# Refining a minibinder against a DUF4783 domain-containing protein

The target is a DUF4783 domain-containing protein from a Saprospiraceae bacterium.

Target sequence: MKTLLLSFVVVTSLAVDQNMESIYQAMSSGQVDQLLAQMDDQIELHVLDHQTIYDKSLVRNHLQKFFQDHKPKSCQPIHKGANKSDETSFTIAKLTTEDGEYRVFFYFKQQGDKFLIQEMRIDQD

Starting binder sequence: NEKYNLEILVGSDEENYIFLVRLSKKSNPFKILYDKLIFYSKKESKLTQDEYYEELKEDVLKRLQ

All structures and binding effects described here are computed predictions, not experimental observations.

## 1. Variant E7F

With E7F, predicted affinity is much lower. In the parent sequence, E7 lies on the binder's first strand, where it hydrogen-bonds to target residues N83, T88 and Y107 and rests against T88. The variant has no reliable bound structure. Phenylalanine is bulky and has no polar group, so it probably leaves these partners unsatisfied. The parent keeps E7.

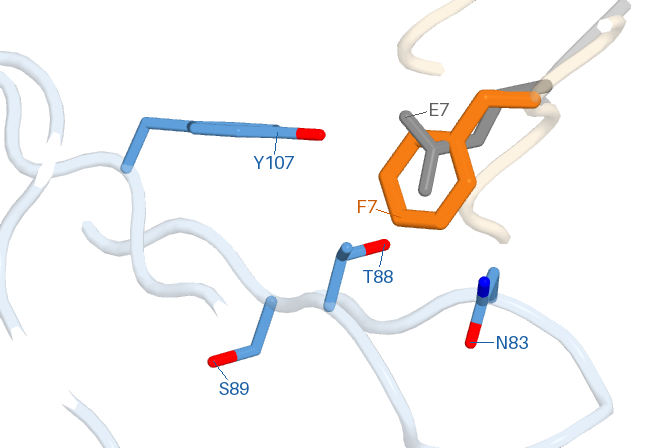
E7F near target N83, T88, S89 and Y107, with the variant laid onto the parent's pose (old side chain gray, new one orange, target residues blue). Dashes in these pictures mark polar contacts in a single prediction; the text counts only contacts that most of the models share.

## 2. Variant L9Y

L9Y is predicted to be very damaging. Binder L9, also on the first strand, nestles among target A82, N83, T88, S89, F90 and Y107. With tyrosine there, the binder can no longer be placed with confidence. A site that surrounds leucine so closely probably lacks room for a longer, rigid ring and its hydroxyl. Leucine stays.

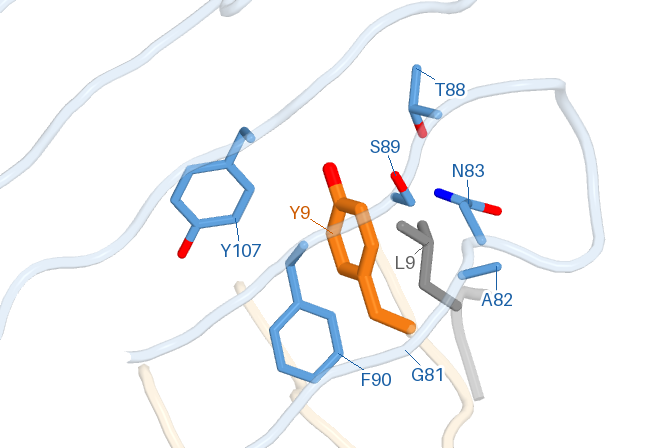
L9Y among target G81, A82, N83, T88, S89, F90 and Y107.

## 3. Variant V10S

V10S is expected to help. Position 10 of the binder's first strand forms a main-chain hydrogen bond with the backbone of target A82, the kind of link that joins neighboring strands. Both valine and serine preserve it, so the contacts do not explain the gain, although a smaller, polar side chain may sit more comfortably here. V10S enters the parent sequence.

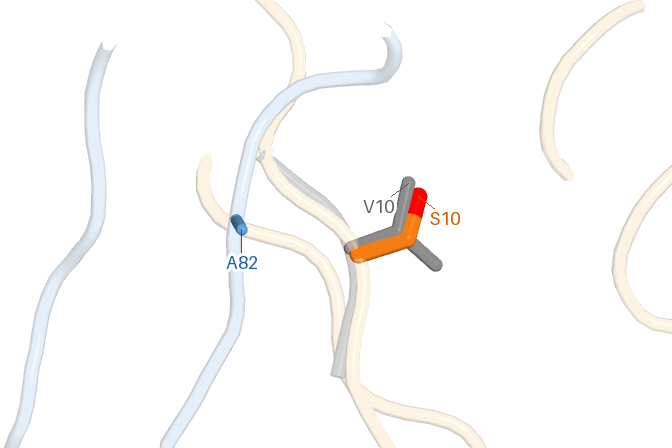
V10S beside target A82.

## 4. Variant L20T

The predicted effect of L20T is strongly negative. From the binder's second strand, L20 presses against the aromatic rings of target F90 and F105. The threonine variant yields no dependable binding arrangement. Threonine suits a strand well, but it is shorter and more polar than leucine and probably covers this hydrophobic patch poorly. The change is rejected.

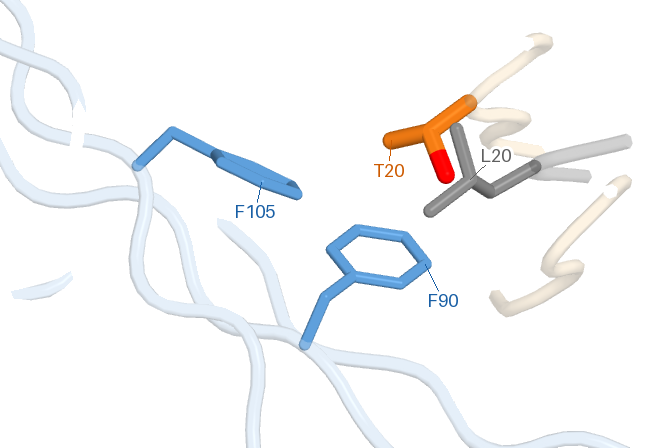
L20T next to target F90 and F105.

## 5. Variant E54Q

E54Q is predicted to be tolerated, with no clear gain or loss. E54, on the binder's helix, only grazes target K84, and glutamine does the same. Removing a negative charge near a lysine might seem costly, but such a marginal contact apparently contributes little. The parent retains E54.

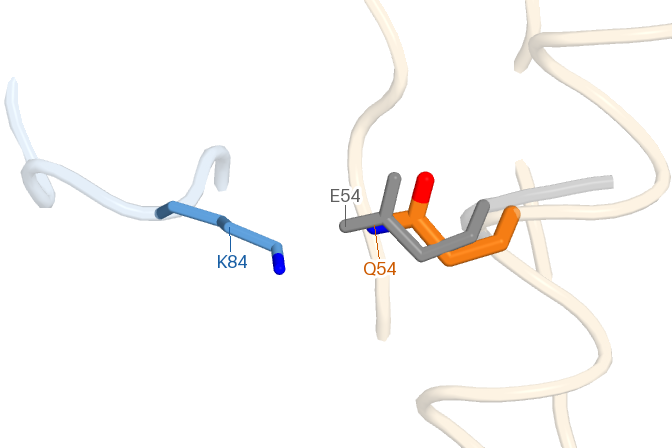
E54Q near target K84.

## 6. Variant E7D

E7D is computed to be favorable. Aspartate keeps the hydrogen bonds that binder E7 makes to target N83, T88 and Y107, while its close contact moves from T88 to N83. Elsewhere, binder D13 gains a hydrogen bond to target H79.

Unlike phenylalanine, aspartate preserves the carboxylate. Its shorter side chain may hold that group in place with less flexibility to give up on binding. The parent sequence now carries V10S + E7D.

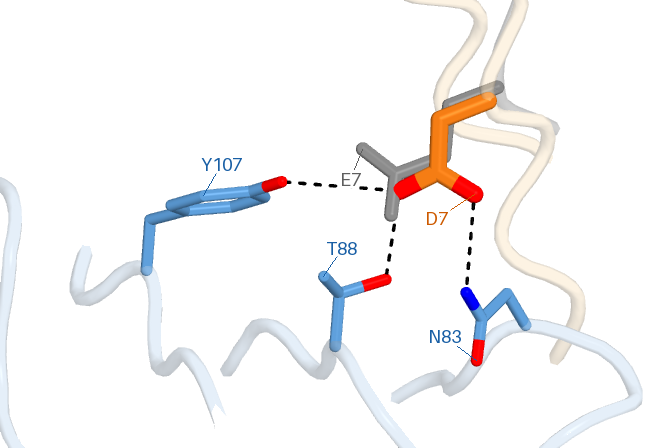
E7D with target N83, T88 and Y107.

## 7. Variant R22D

Predicted affinity is far lower for R22D. R22, on the binder's second strand, lies against target Y107 and forms a salt bridge with target E119. No well-defined complex emerges with aspartate. The change probably turns attraction into repulsion, at a spot where binder D35 already places a negative charge near E119. It is not carried forward.

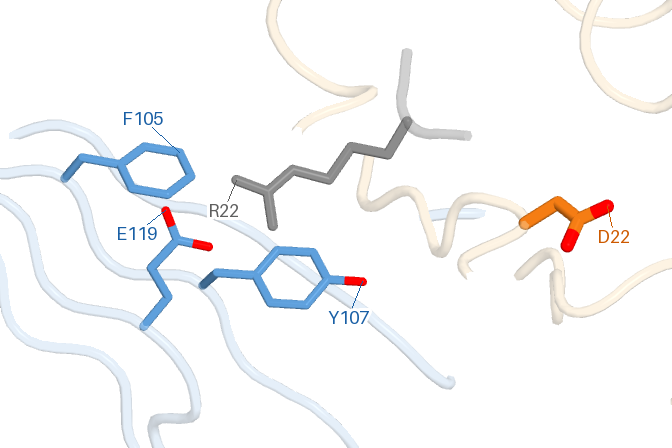
R22D near target F105, Y107 and E119, with the variant laid onto the parent's pose.

## 8. Variant R22A

R22A is expected to hurt badly. A methyl group cannot replace the binder arginine's salt bridge to target E119 and offers little surface to target Y107, and the binding mode is again uncertain. Because alanine adds no negative charge, repulsion alone is unlikely to explain the aspartate result. Arginine seems to contribute something of its own, and it stays.

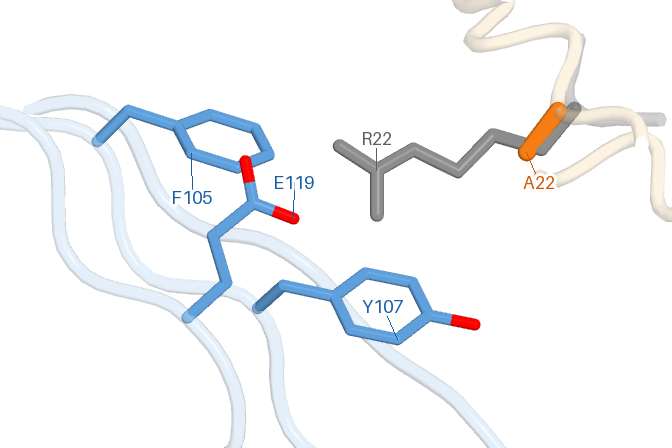
R22A near target F105, Y107 and E119, with the variant laid onto the parent's pose.

## 9. Variant R22W

R22W is computed to be highly unfavorable. Tryptophan could in principle lie against target Y107 as the binder's arginine does, but it has no charge to pair with target E119. This variant also lacks a trustworthy bound structure, suggesting that bulk is no substitute for a flexible, positive side chain. The parent is unchanged.

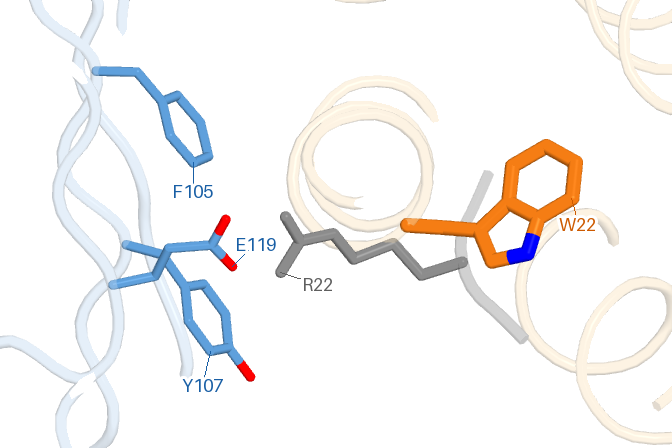
R22W beside target F105, Y107 and E119.

## 10. Variant F39L

F39L is predicted to be advantageous. F39, on the binder's third strand, touches target H79, and leucine keeps that contact as the binder settles into a different position. Binder F30 now reaches target E44, while binder D7 loses its close fit against target N83 and binder D13 loses its hydrogen bond to H79.

This exchange of contacts does not clearly account for the gain. An aromatic ring appears unnecessary here, and the smaller leucine may allow better seating overall. The parent sequence becomes V10S + E7D + F39L.

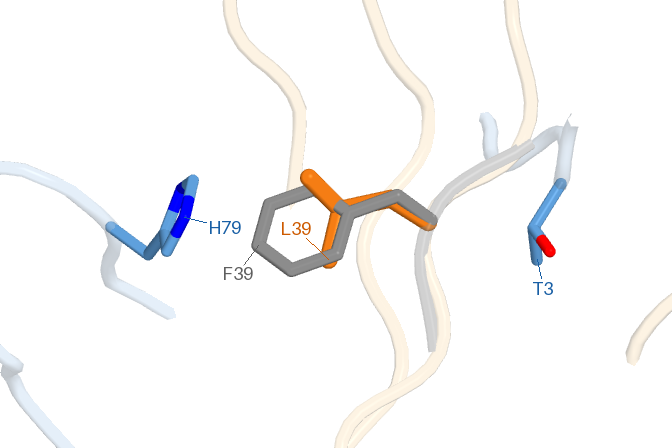
F39L with target T3 and H79, the old binder laid onto the new pose.

## 11. Variant Y17V

For Y17V, the predicted effect is negative. Neither tyrosine nor valine at this position on the binder's second strand makes a lasting contact with the target. Yet the binder moves: its F30 and L39 separate from target E44 and H79, respectively, and its D50 loses a salt bridge to target K84. Tyrosine may therefore help indirectly, by supporting the shape of the binder. It is retained.

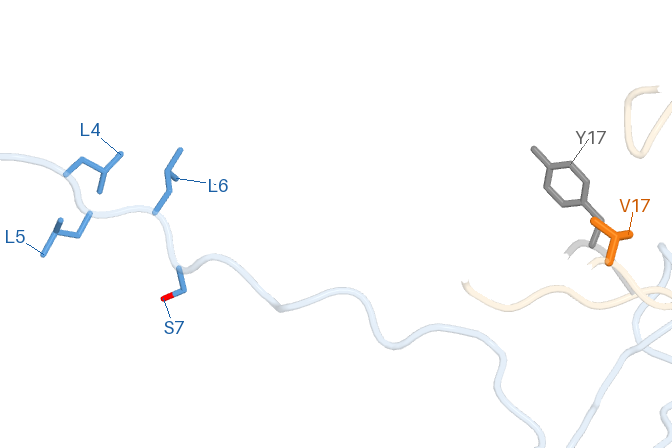
Y17V near target L4, L5, L6 and S7.

## 12. Variant D7H

D7H is predicted to be severely damaging. Histidine gives up the hydrogen bonds from binder D7 to target N83, T88 and Y107 and bonds to target D86 instead. As the binder is displaced, its L9 loses touch with target N83, its F30 with target Q42, and its D50 with target K84.

Both acids engage this polar site, while both ring-bearing residues fare poorly. The site seems to need a carboxylate, and the mere ability to hydrogen-bond is not enough. D7 remains.

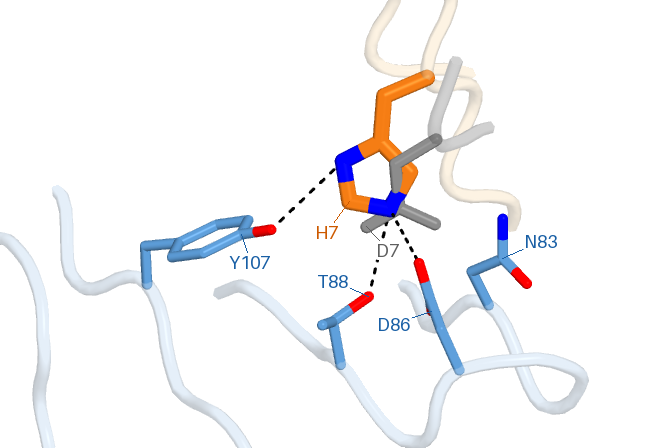
D7H with target N83, D86, T88 and Y107.

## 13. Variant S24R

With S24R, predicted affinity is essentially unchanged. S24, on the binder's second strand, has no persistent target partner, whereas arginine forms salt bridges with target E44 and E119. The binder repositions, bringing its R22 against target F105 and its F30 against target Y54. Binder D35 is no longer close to E119, but binder L39 leaves target H79.

The lost contact and the cost of stripping water from charged groups may offset the gains. New salt bridges do not guarantee a better design, and the parent keeps serine.

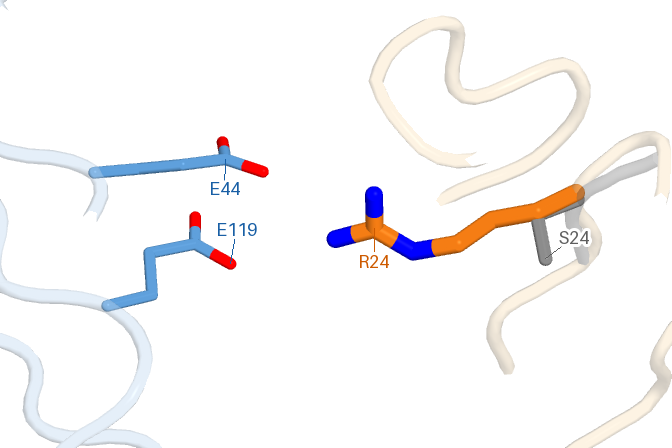
S24R with target E44 and E119.

## 14. Variant F19Q

F19Q is expected to hurt considerably. F19, on the binder's second strand, has no consistent contact with the target, yet glutamine leaves the complex poorly defined. Interface contacts do not explain this. Side chains alternate sides along a strand, so F19 should point away from the face bearing binder I18 and L20 and may help hold the fold together. The change is discarded.

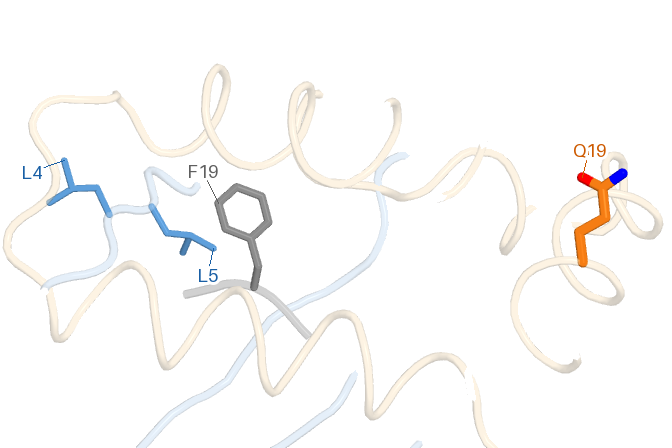
F19Q near target L4 and L5, with the variant laid onto the parent's pose.

## 15. Variant Y40F

The predicted effect of Y40F is neutral. Neither residue at this position on the binder's third strand engages the target consistently, although the binder's placement changes. The ring is preserved and only the hydroxyl is removed, which suggests that this group matters little. The parent keeps Y40.

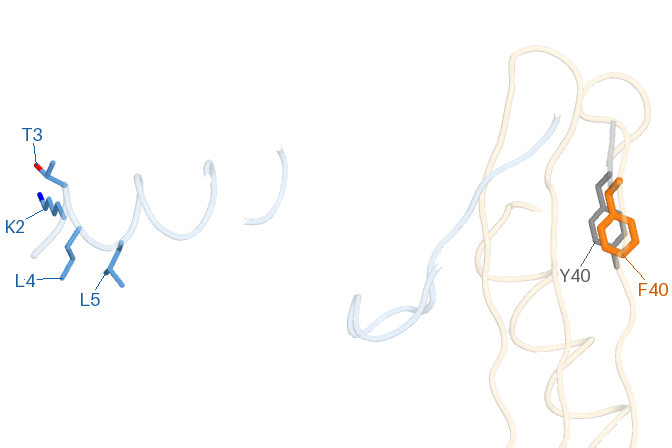
Y40F near target K2, T3, L4 and L5.

## 16. Variant S41E

S41E is predicted to be tolerated but brings no benefit. The binder again adjusts its position, and neither serine nor glutamate on this part of its third strand finds a stable target partner. An added charge with nothing to pair with plausibly makes little difference. S41 stays.

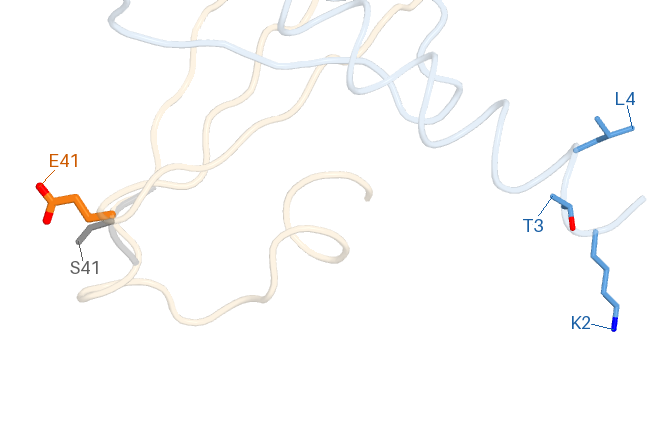
S41E near target K2, T3 and L4.

## 17. Variant S10P

S10P is computed to be unfavorable. The backbone hydrogen bond from binder position 10 to target A82 survives, but the binder moves, and its F30 and L39 lose contact with target E44 and H79, respectively. Valine, serine and proline all keep the backbone bond, so that bond cannot explain their differences. Proline restricts the main chain and lacks an amide hydrogen, which may distort the strand. Serine is kept.

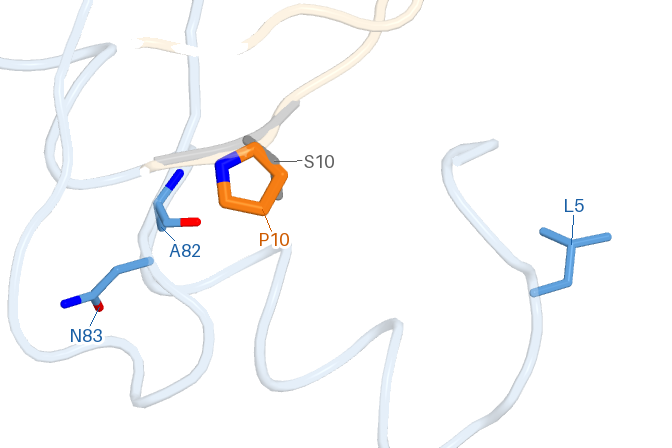
S10P with target L5, A82 and N83.

## 18. Variant I32L

Predicted affinity is higher with I32L. Position 32 lies in a binder loop, and neither side chain makes sustained contact with the target. The binder nevertheless resettles, and its R22 gains a contact with target F105. The benefit is probably indirect: moving the side chain's branch away from the backbone may let the loop adopt a more suitable shape. I32L joins the parent sequence.

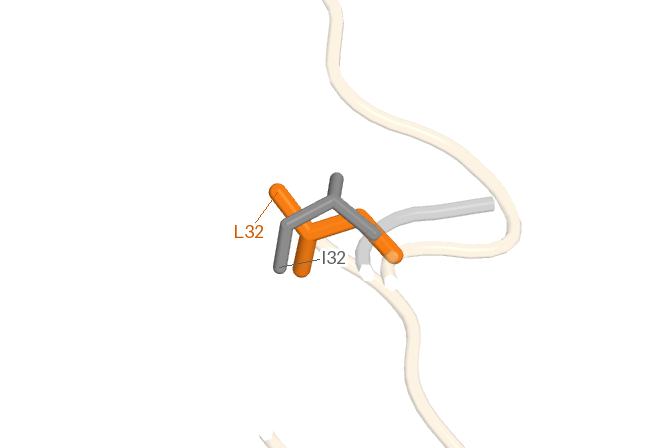
I32L, with no target residue close enough to be drawn.

## 19. Variant R22V

R22V is expected to hurt. In the current parent, binder R22 lies against target F105 and Y107 and pairs with target E119. Valine keeps only the Y107 contact. Binder L32 gains a backbone hydrogen bond to target E44 and a contact with E119, but these apparently do not compensate.

The penalty is milder than for aspartate, alanine or tryptophan, though those were tested in an earlier parent. All these replacements remove the positive charge, supporting the inference that the salt bridge matters. Arginine is retained.

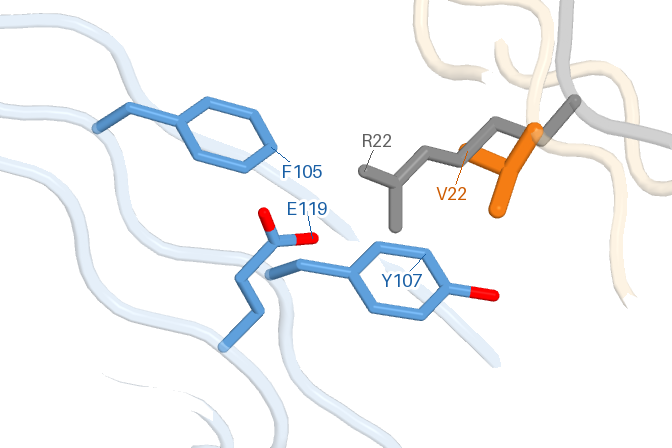
R22V with target F105, Y107 and E119.

## The resulting design

The best design carries E7D + V10S + F39L + I32L. Its predicted affinity is much higher than that of the starting binder, and its interface is modelled with confidence.

Final binder sequence: NEKYNLDILSGSDEENYIFLVRLSKKSNPFKLLYDKLILYSKKESKLTQDEYYEELKEDVLKRLQ

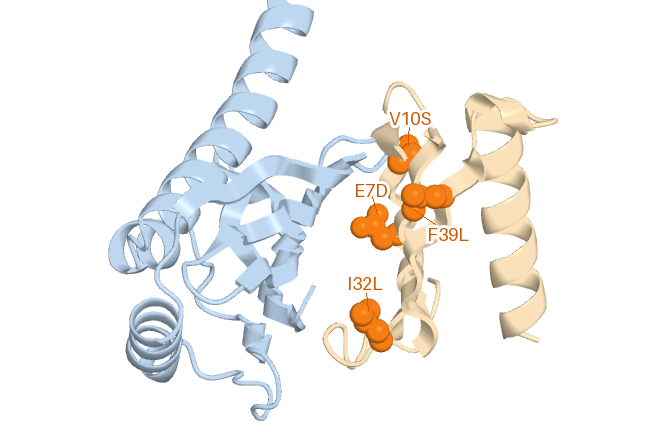
The whole final complex, with the target pale blue, the binder pale orange and the side chains that differ from the start as orange spheres.

## What the predictions favor for this target

On the binder's first strand, the predictions favor an acid at position 7, preferably aspartate, to hydrogen-bond with target N83, T88 and Y107. They favor leucine at position 9 for the snug site that includes target F90 and Y107. At position 10, whose backbone bonds to target A82, serine does best of the residues tried.

On the second strand, binder L20 supplies hydrophobic cover for target F90 and F105, while binder R22 combines contact with target F105 and Y107 with a positive charge for target E119. On the third, leucine is preferred to phenylalanine at position 39, beside target H79. Binder I18, F30, L37 and Y53 also touch the target, but their preferences are untested. Away from direct contact, the predictions favor keeping binder Y17 and F19 and using leucine at position 32.

The binder changes to avoid are rings at position 7, a bulky aromatic at 9, proline at 10, a short polar residue at 20, loss of the positive charge at 22, and shrinking the aromatic residues at 17 and 19. Changing the charge at positions 24, 41 or 54 brings no predicted benefit in the variants tried, even when new salt bridges form.